Researcher: The target is the VraC protein from Staphylococcus: MPSYSNLGPEDVEQQWVHFDEGEVERYRMLIGDVDDGSRSVPVLYCARLWPEFDLFQAINGQELKLRETNVEQNLTLDVHRRYLAELRVLNVRQIRHFSKYQLQLVLYEEGQLAVTIQQTFVKEVRE

The starting antibody Fv, numbered sequentially along each chain, is: VH: QVQLVQSGAEVKKPGASVKVSCKAFGYTFTGFYIHWVRQAPGQGLEWVGWIDPGDGETNYAQKFQGRVTMTRDTSISTAYMELSRLRSDDTAVYYCARNSRYSPAIAIWGQGTMVTVSS VL: DIQMTQSPSSVSASVGDRVTIACRASESVSSLLNWYQQRPGKAPQLLIYAASTLQSGVPSRFSGSGSGTDFTLTINSLQPEDFATYYCQQTITRTSTFGGGTKLEIK

Co-folded model of the target and the binder:
């Protein structure tokens, strides 16, 4: 099993995920996105998946700040489907009192790449 | 400690059904998928399907669609696989197994249940 | 329907040898490829998940590589306990599939 006390490049966690239609509808209303009758999931809604991963929880907590988000969407996400989600550590850099983590979340629909989300986090660390 | 314990060996005639049980110990039963994998004597591993014990959703390999039913009883942390209309080529060891904490890969295996189908 | 093809179907080797076993998917499985070891009379055991991540407790002489459609399992400095059958498995789709297996025999 990977050690989460010292995250490094290529540490990886994979989980099946799905999206609840009611939860997605509430999210659309909050962001002012008018429902066009589709069952699609707004791509940024995927940010709710991070807490589902133990890999992310290993760094989550005090002083974790999101610095950057990059998103690429290849397929529409549907509330009625299960997706294979893969969270991978791309890079970890330590600068004195700070750690910088670059993480990538990928969703697959039955083997096809649907969404790629890269997020960069910075965490203050005490010696 | 995490373990899966299966019911004992079964001998059946062609056309009958068999139901194998798989009792989970040492972890939250509804938090992981239960897979069923079989292995005929001298042959490789063949994935039969999975059940999500949390909501009872199942997914079966096409070969078994219509003949296999996977169920669970969350009150006793037990999963079941029933295979109907048995044929001699269903003779195999049937494993229940649980996915890894970090991946869909299968990390925890039961001891296996031999099902013999003979005339 | 993703087919997994292993080669060779069997291999003979001596203690101390380096052995490689191949697994090919009929379409891309990205890194969703696992390796299992099965000793005679035993249930399979997970060796590697995510193509190259060693399962806890697996000796470092085992390694996995590849992505997409072509994968290898490598055993460096073969030990007596490594004589077993090895299976690959894709888990990128809800309907999983195993390779046909590679039997590793003592020479």
């Amino acid at each position: 099993m990977p050690s989460y006390s010292n995250l490094g490049p290529e540490d990886v966690e994979q989980q099946w995920v799905h999206f609840d239609e009611g939860e997605v509808e509430r999210y659309r209303m909050l962001i002012g996105d008018v429902d066009d009758g589709s069952r699609s999931v707004p791509v940024l809604y995927c940010a709710r998946l991070w807490p589902e991963f133990d890999l992310f929880q290993a760094i989550n907590g005090q002083e974790l700040k999101l610095r950057e988000t990059n998103v690429e969407q290849n397929l529409t996400l549907d509330v009625h489907r299960r997706y294979l989600a893969e969270l991978r550590v791309l890079n970890v850099r330590q600068i004195r009192h700070f750690s910088k983590y670059q993480l990538q979340l990928v969703l697959y629909e039955e083997g096809q790449l649907a969404v790629t989300i890269q997020q960069t986090f910075v965490k203050e660390v005490r010696e | 400690q995490v373990q899966l314990v299966q019911s004992g060996a079964e001998v059946k005639k062609p056309g009958a059904s068999v139901k194998v049980s798989c009792k989970a110990f040492g972890y939250t039963f509804t938090g992981f998928y239960i897979h069923w994998v079989r292995q005929a004597p001298g042959q490789g591993l063949e994935w039969v399907g999975w059940i999500d014990p949390g909501d009872g959703e199942t997914n079966y390999a096409q070969k078994f669609q219509g003949r296999v039913t996977m169920t669970r009883d969350t009150s006793i942390s037990t999963a079941y696989m029933e295979l109907s209309r048995l044929r001699s080529d269903d003779t195999a060891v049937y494993y229940c197994a649980r996915n890894s904490r970090y991946s869909p890969a299968i990390a925890i295996w039961g001891q296996g249940t031999m099902v013999t189908v003979s005339s | 329907d993703i087919q997994m093809t292993q080669s060779p179907s069997s291999v003979s080797a001596s203690v101390g040898d380096r052995v490689t076993i191949a697994c090919r998917a009929s379409e891309s499985v990205s890194s969703l490829l696992n390796w299992y070891q099965q000793r005679p009379g035993k249930a399979p055991q997970l060796l590697i998940y995510a193509a190259s991540t060693l399962q806890s407790g697996v000796p470092s002489r085992f390694s996995g590589s590849g992505s997409g459609t072509d994968f290898t399992l490598t055993i460096n400095s073969l030990q007596p306990e490594d004589f077993a059958t090895y299976y690959c498995q894709q888990t990128i789709t809800r309907t999983s599939t195993f390779g046909g297996g590679t039997k590793l025999e003592i020479k």

Modeller: The structures and binding effects, however plausible, are computed rather than measured.

Researcher: The first trial is light p.Arg94Thr, in CDR-L3. What happens?

Modeller: It is predicted to stabilize the complex and is carried forward. The arginine rests against target Trp16 and Glu110, with a backbone hydrogen bond to Glu110, but its positive charge lies near target Arg82. Threonine keeps the packing and the backbone bond, removes the charge and adds a hydrogen bond to Glu110. Both the relief of repulsion and the new bond probably help.

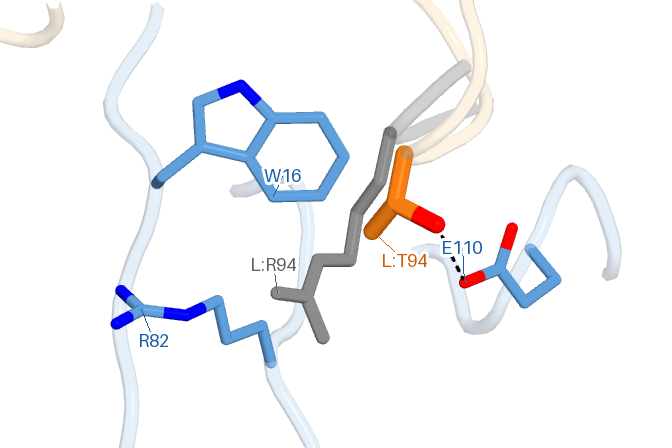
Light p.Arg94Thr, with the old side chain in gray, the new one in orange, and target Trp16, Arg82 and Glu110 in blue. Each close-up shows one of several predicted models, with close polar atoms joined by dashes; the discussion ignores those that don't recur across predictions.

Researcher: What about light p.Ser30Ala, in CDR-L1?

Modeller: The prediction is a more stable complex, so this mutation joins light Thr94. Serine both touches target Tyr108 and hydrogen bonds to it, while alanine keeps only the packing. A methyl group may suit the aromatic ring better than a hydroxyl that must shed water to bind.

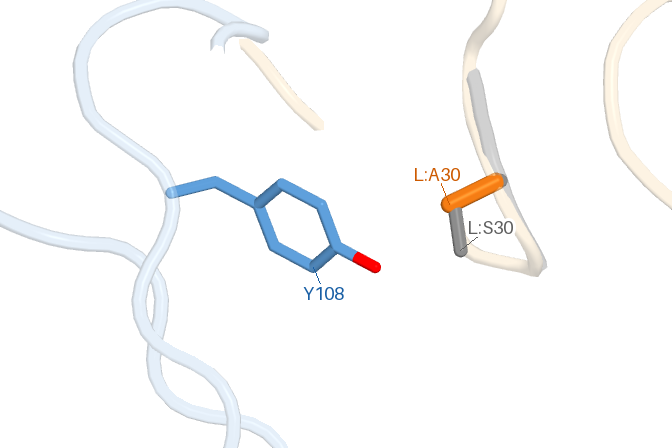
Light p.Ser30Ala beside target Tyr108.

Researcher: In the same loop, how does light p.Leu32Val fare?

Modeller: It is predicted to stabilize the complex and becomes part of the best design so far. Leucine contacts target Gln14, Leu84 and Tyr108, and the shorter valine reaches only Gln14 and Leu84. Losing a contact does not explain a gain, though a compact, less flexible nonpolar side chain may fit more easily.

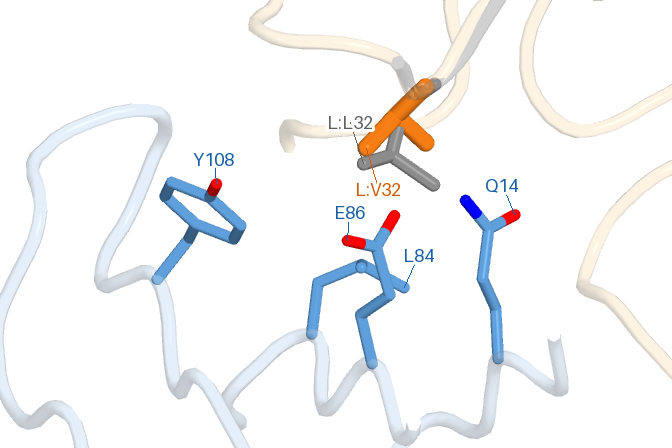
Light p.Leu32Val among target Gln14, Leu84, Glu86 and Tyr108.

Researcher: What does heavy p.Tyr102Arg do in CDR-H3?

Modeller: Predicted stability is about the same, so tyrosine stays. It lies against target Met1, Pro2, Tyr4, Glu13 and Asp54, and of these arginine retains only Glu13. Both form a main-chain hydrogen bond with the backbone of target Gln14, which may matter more than the ring's broad packing.

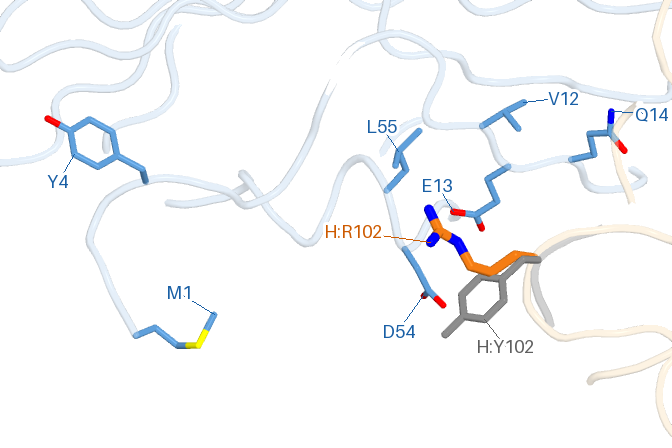
Heavy p.Tyr102Arg with target Met1, Tyr4, Glu13, Gln14 and Asp54 among the nearby residues.

Researcher: And light p.Ala50Gln, in CDR-L2?

Modeller: This is predicted to destabilize the complex greatly, and alanine is retained. Alanine only grazes target Val12 and Gln14, whereas glutamine presses against them. Elsewhere, light Ser31 loses its hydrogen bonds to target Glu86 and Arg88, and heavy Glu57 stops packing against target Arg82. The longer side chain may crowd the target's strand and shift the interface.

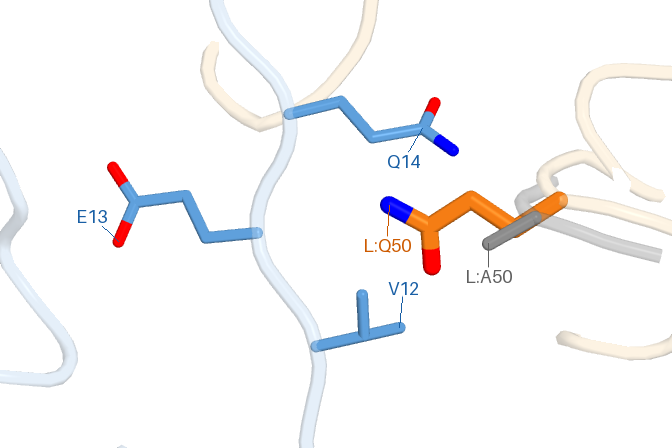
Light p.Ala50Gln facing target Val12, Glu13 and Gln14.

Researcher: What comes of light p.Thr91Ser, in CDR-L3?

Modeller: It has little effect on predicted stability and is not kept. Either residue makes only glancing contact with target Trp16 and Leu84, so threonine's methyl group seems to contribute little. Heavy Pro104 also loses its packing against target Trp16, at no evident cost.

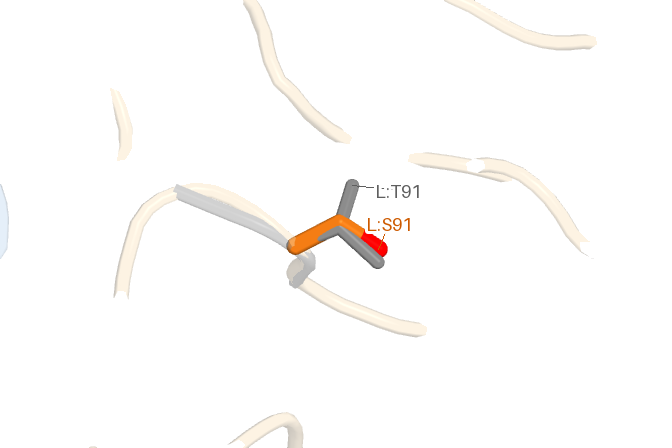
Light p.Thr91Ser, with no target residue close enough to be drawn.

Researcher: How does light p.Val32Asn, in CDR-L1, compare with the best design so far?

Modeller: A large destabilization is predicted, so valine remains. Valine packs against target Gln14 and Leu84, while asparagine keeps the Leu84 contact and hydrogen bonds to Gln14 instead. Light Ile92 gains contact with target Leu84, and heavy Glu57 loses its packing against target Arg82. The new bond probably cannot repay the cost of placing an amide against a leucine. Taken together, leucine, valine and asparagine suggest that this position prefers a compact nonpolar side chain.

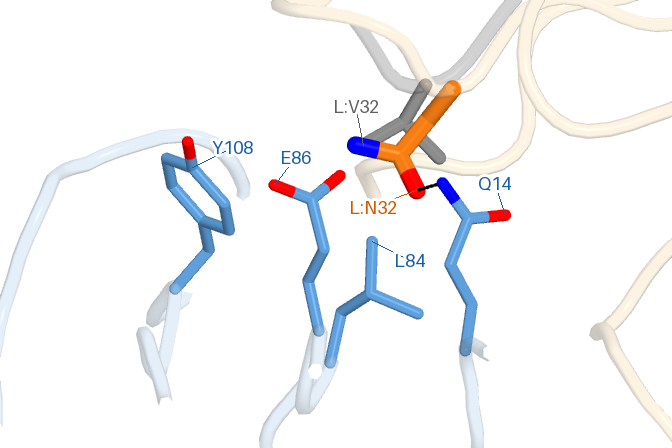
Light p.Val32Asn among target Gln14, Leu84, Glu86 and Tyr108.

Researcher: What is the effect of heavy p.Ser103Thr, in CDR-H3?

Modeller: The complex is predicted to be about as stable as before, and serine stays. Threonine preserves the backbone pairing with target Gln14 and adds a hydrogen bond to that residue. Light Ile92 gains contact with target Leu84, while light Ser31 loses its bonds to target Glu86 and Arg88. Gains and losses may cancel. This also suggests that losing the Ser31 bonds may not, by itself, explain the result with light Gln50.

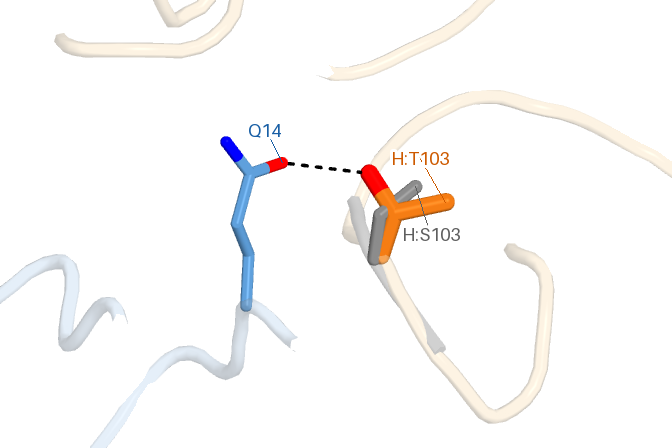
Heavy p.Ser103Thr beside target Gln14.

Researcher: And the trial of light p.Ile92Gln, in CDR-L3?

Modeller: It is predicted to destabilize the complex severely and is dropped. Isoleucine sits against target Tyr108 and Gly111. With glutamine, the antibody cannot be placed reliably on the target, so there are no new contacts to interpret. Loss of nonpolar packing against the tyrosine ring is a plausible cause, but an uncertain one.

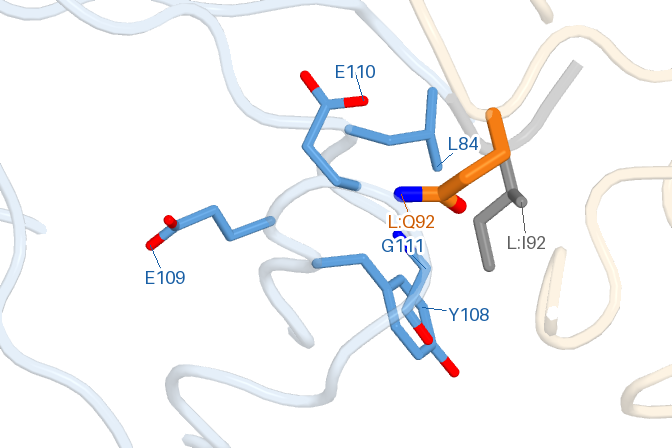
Light p.Ile92Gln with target Leu84, Tyr108, Glu109, Glu110 and Gly111.

Researcher: What about heavy p.Asp52Glu, in CDR-H2?

Modeller: Predicted stability hardly moves, so aspartate is kept. Both acids form a salt bridge with target Arg82, although with the longer one heavy Glu57 no longer packs against that arginine. The site appears to tolerate either length with the charge preserved.

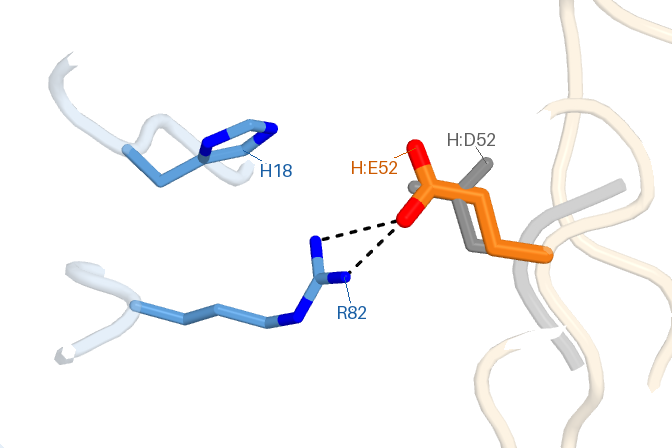
Heavy p.Asp52Glu near target His18 and Arg82.

Researcher: Back in CDR-H3, what does heavy p.Tyr102Ala do?

Modeller: It is predicted neither to stabilize nor to destabilize the complex appreciably, and tyrosine again stays. Of the ring's packing partners, alanine keeps only target Pro2, while heavy Arg101 comes to rest against target Met1. The backbone bond to target Gln14 persists. Since tyrosine, arginine and alanine fare alike, the main chain probably matters more here than the side chain.

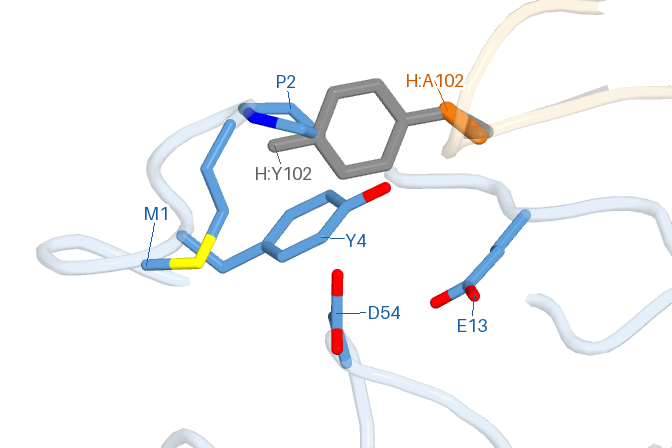
Heavy p.Tyr102Ala with target Met1, Pro2, Tyr4, Glu13 and Asp54.

Researcher: How does light p.Val29Ile, in CDR-L1, fare?

Modeller: The prediction is essentially unchanged stability, so valine remains. Neither residue makes a consistent contact with the target, and the extra carbon presumably leaves the binding surface much as it is.

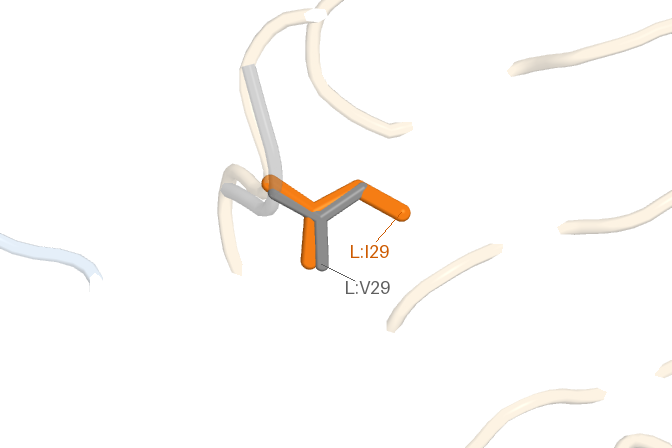
Light p.Val29Ile, with no target residue near enough to appear.

Researcher: What happens with light p.Thr93Tyr, in CDR-L3?

Modeller: The complex is predicted to be far less stable, and the mutation is not kept. Threonine lies against target Glu110, and tyrosine touches both Glu110 and Gly111. These contacts do not explain the drop, though the ring may be too bulky to sit comfortably against this target loop.

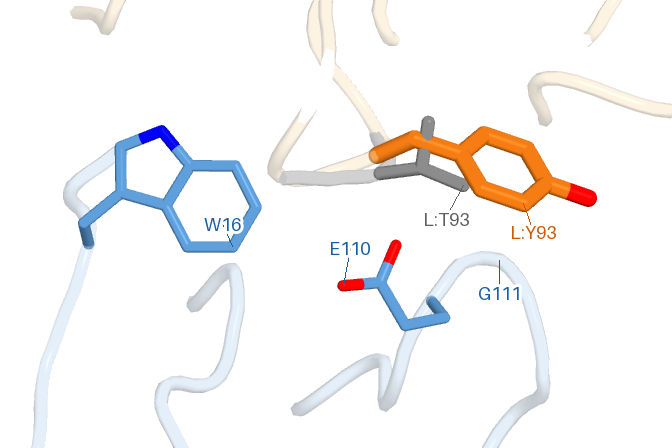
Light p.Thr93Tyr beside target Trp16, Glu110 and Gly111.

Researcher: And light p.Thr93Asp, at the same position?

Modeller: Aspartate is predicted to destabilize the complex strongly, so threonine stays. Packing against target Glu110 gives way to a close approach of negative charges. Target Arg82 loses its salt bridges with heavy Asp52 and Asp55 and its contact with heavy Trp50. Heavy His35 and Trp50 now meet target Trp16, and heavy Arg101 gains a backbone hydrogen bond to target Gln15. Repulsion may be pushing the antibody into a different position. Threonine probably suits this site by being both small and uncharged.

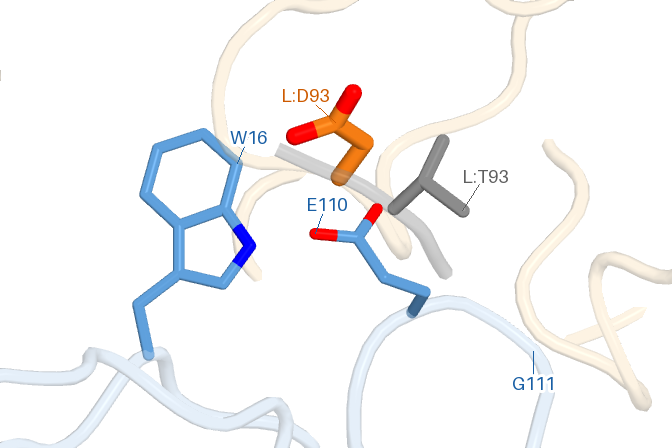
Light p.Thr93Asp beside target Trp16, Glu110 and Gly111.

Researcher: Which design ranks best overall?

Modeller: The one combining light p.Arg94Thr, p.Ser30Ala and p.Leu32Val. It is predicted to form a far more stable complex than the starting design, and its interface is modelled with confidence. Its sequence is: VH: QVQLVQSGAEVKKPGASVKVSCKAFGYTFTGFYIHWVRQAPGQGLEWVGWIDPGDGETNYAQKFQGRVTMTRDTSISTAYMELSRLRSDDTAVYYCARNSRYSPAIAIWGQGTMVTVSS VL: DIQMTQSPSSVSASVGDRVTIACRASESVASVLNWYQQRPGKAPQLLIYAASTLQSGVPSRFSGSGSGTDFTLTINSLQPEDFATYYCQQTITTTSTFGGGTKLEIK

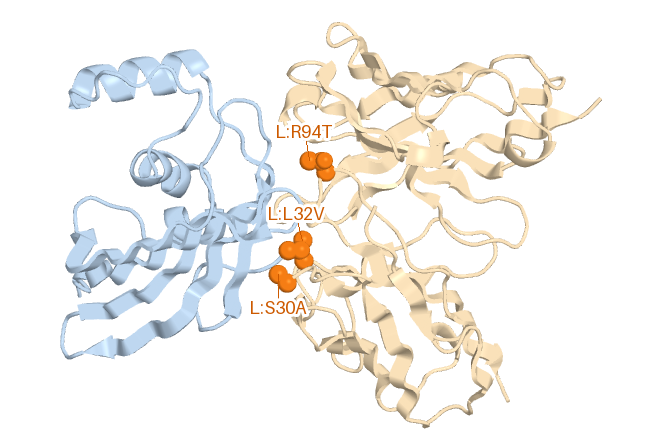
The whole final complex, with the target in pale blue, the binder in pale orange and the side chains that differ from the start as orange spheres.

Researcher: What does this target want from a binder?

Modeller: On the light chain, the predictions favor nonpolar side chains of modest size against the target surface formed by Gln14, Leu84 and Tyr108: alanine at 30, valine at 32 and isoleucine at 92. They favor keeping light position 50 small, and placing small, uncharged threonines at light 93 and 94 beside target Glu110.

On the heavy chain, the modelled interface surrounds target Arg82 with the acids Asp52, Asp55 and Glu57 and the aromatic Tyr33 and Trp50, although only position 52 is varied here. Heavy Arg101 forms a salt bridge with target Asp54, and heavy Pro104 covers target Gln14, Trp16 and Leu84. Heavy positions 102 and 103 pair with target Gln14 through the backbone and tolerate the side chains tried.

The predictions disfavor polar amides at light 32 and 92, bulk at light 50 and 93, and like charges near target Arg82 or Glu110. They favor a side chain whose size and polarity match its site over one that merely adds contacts.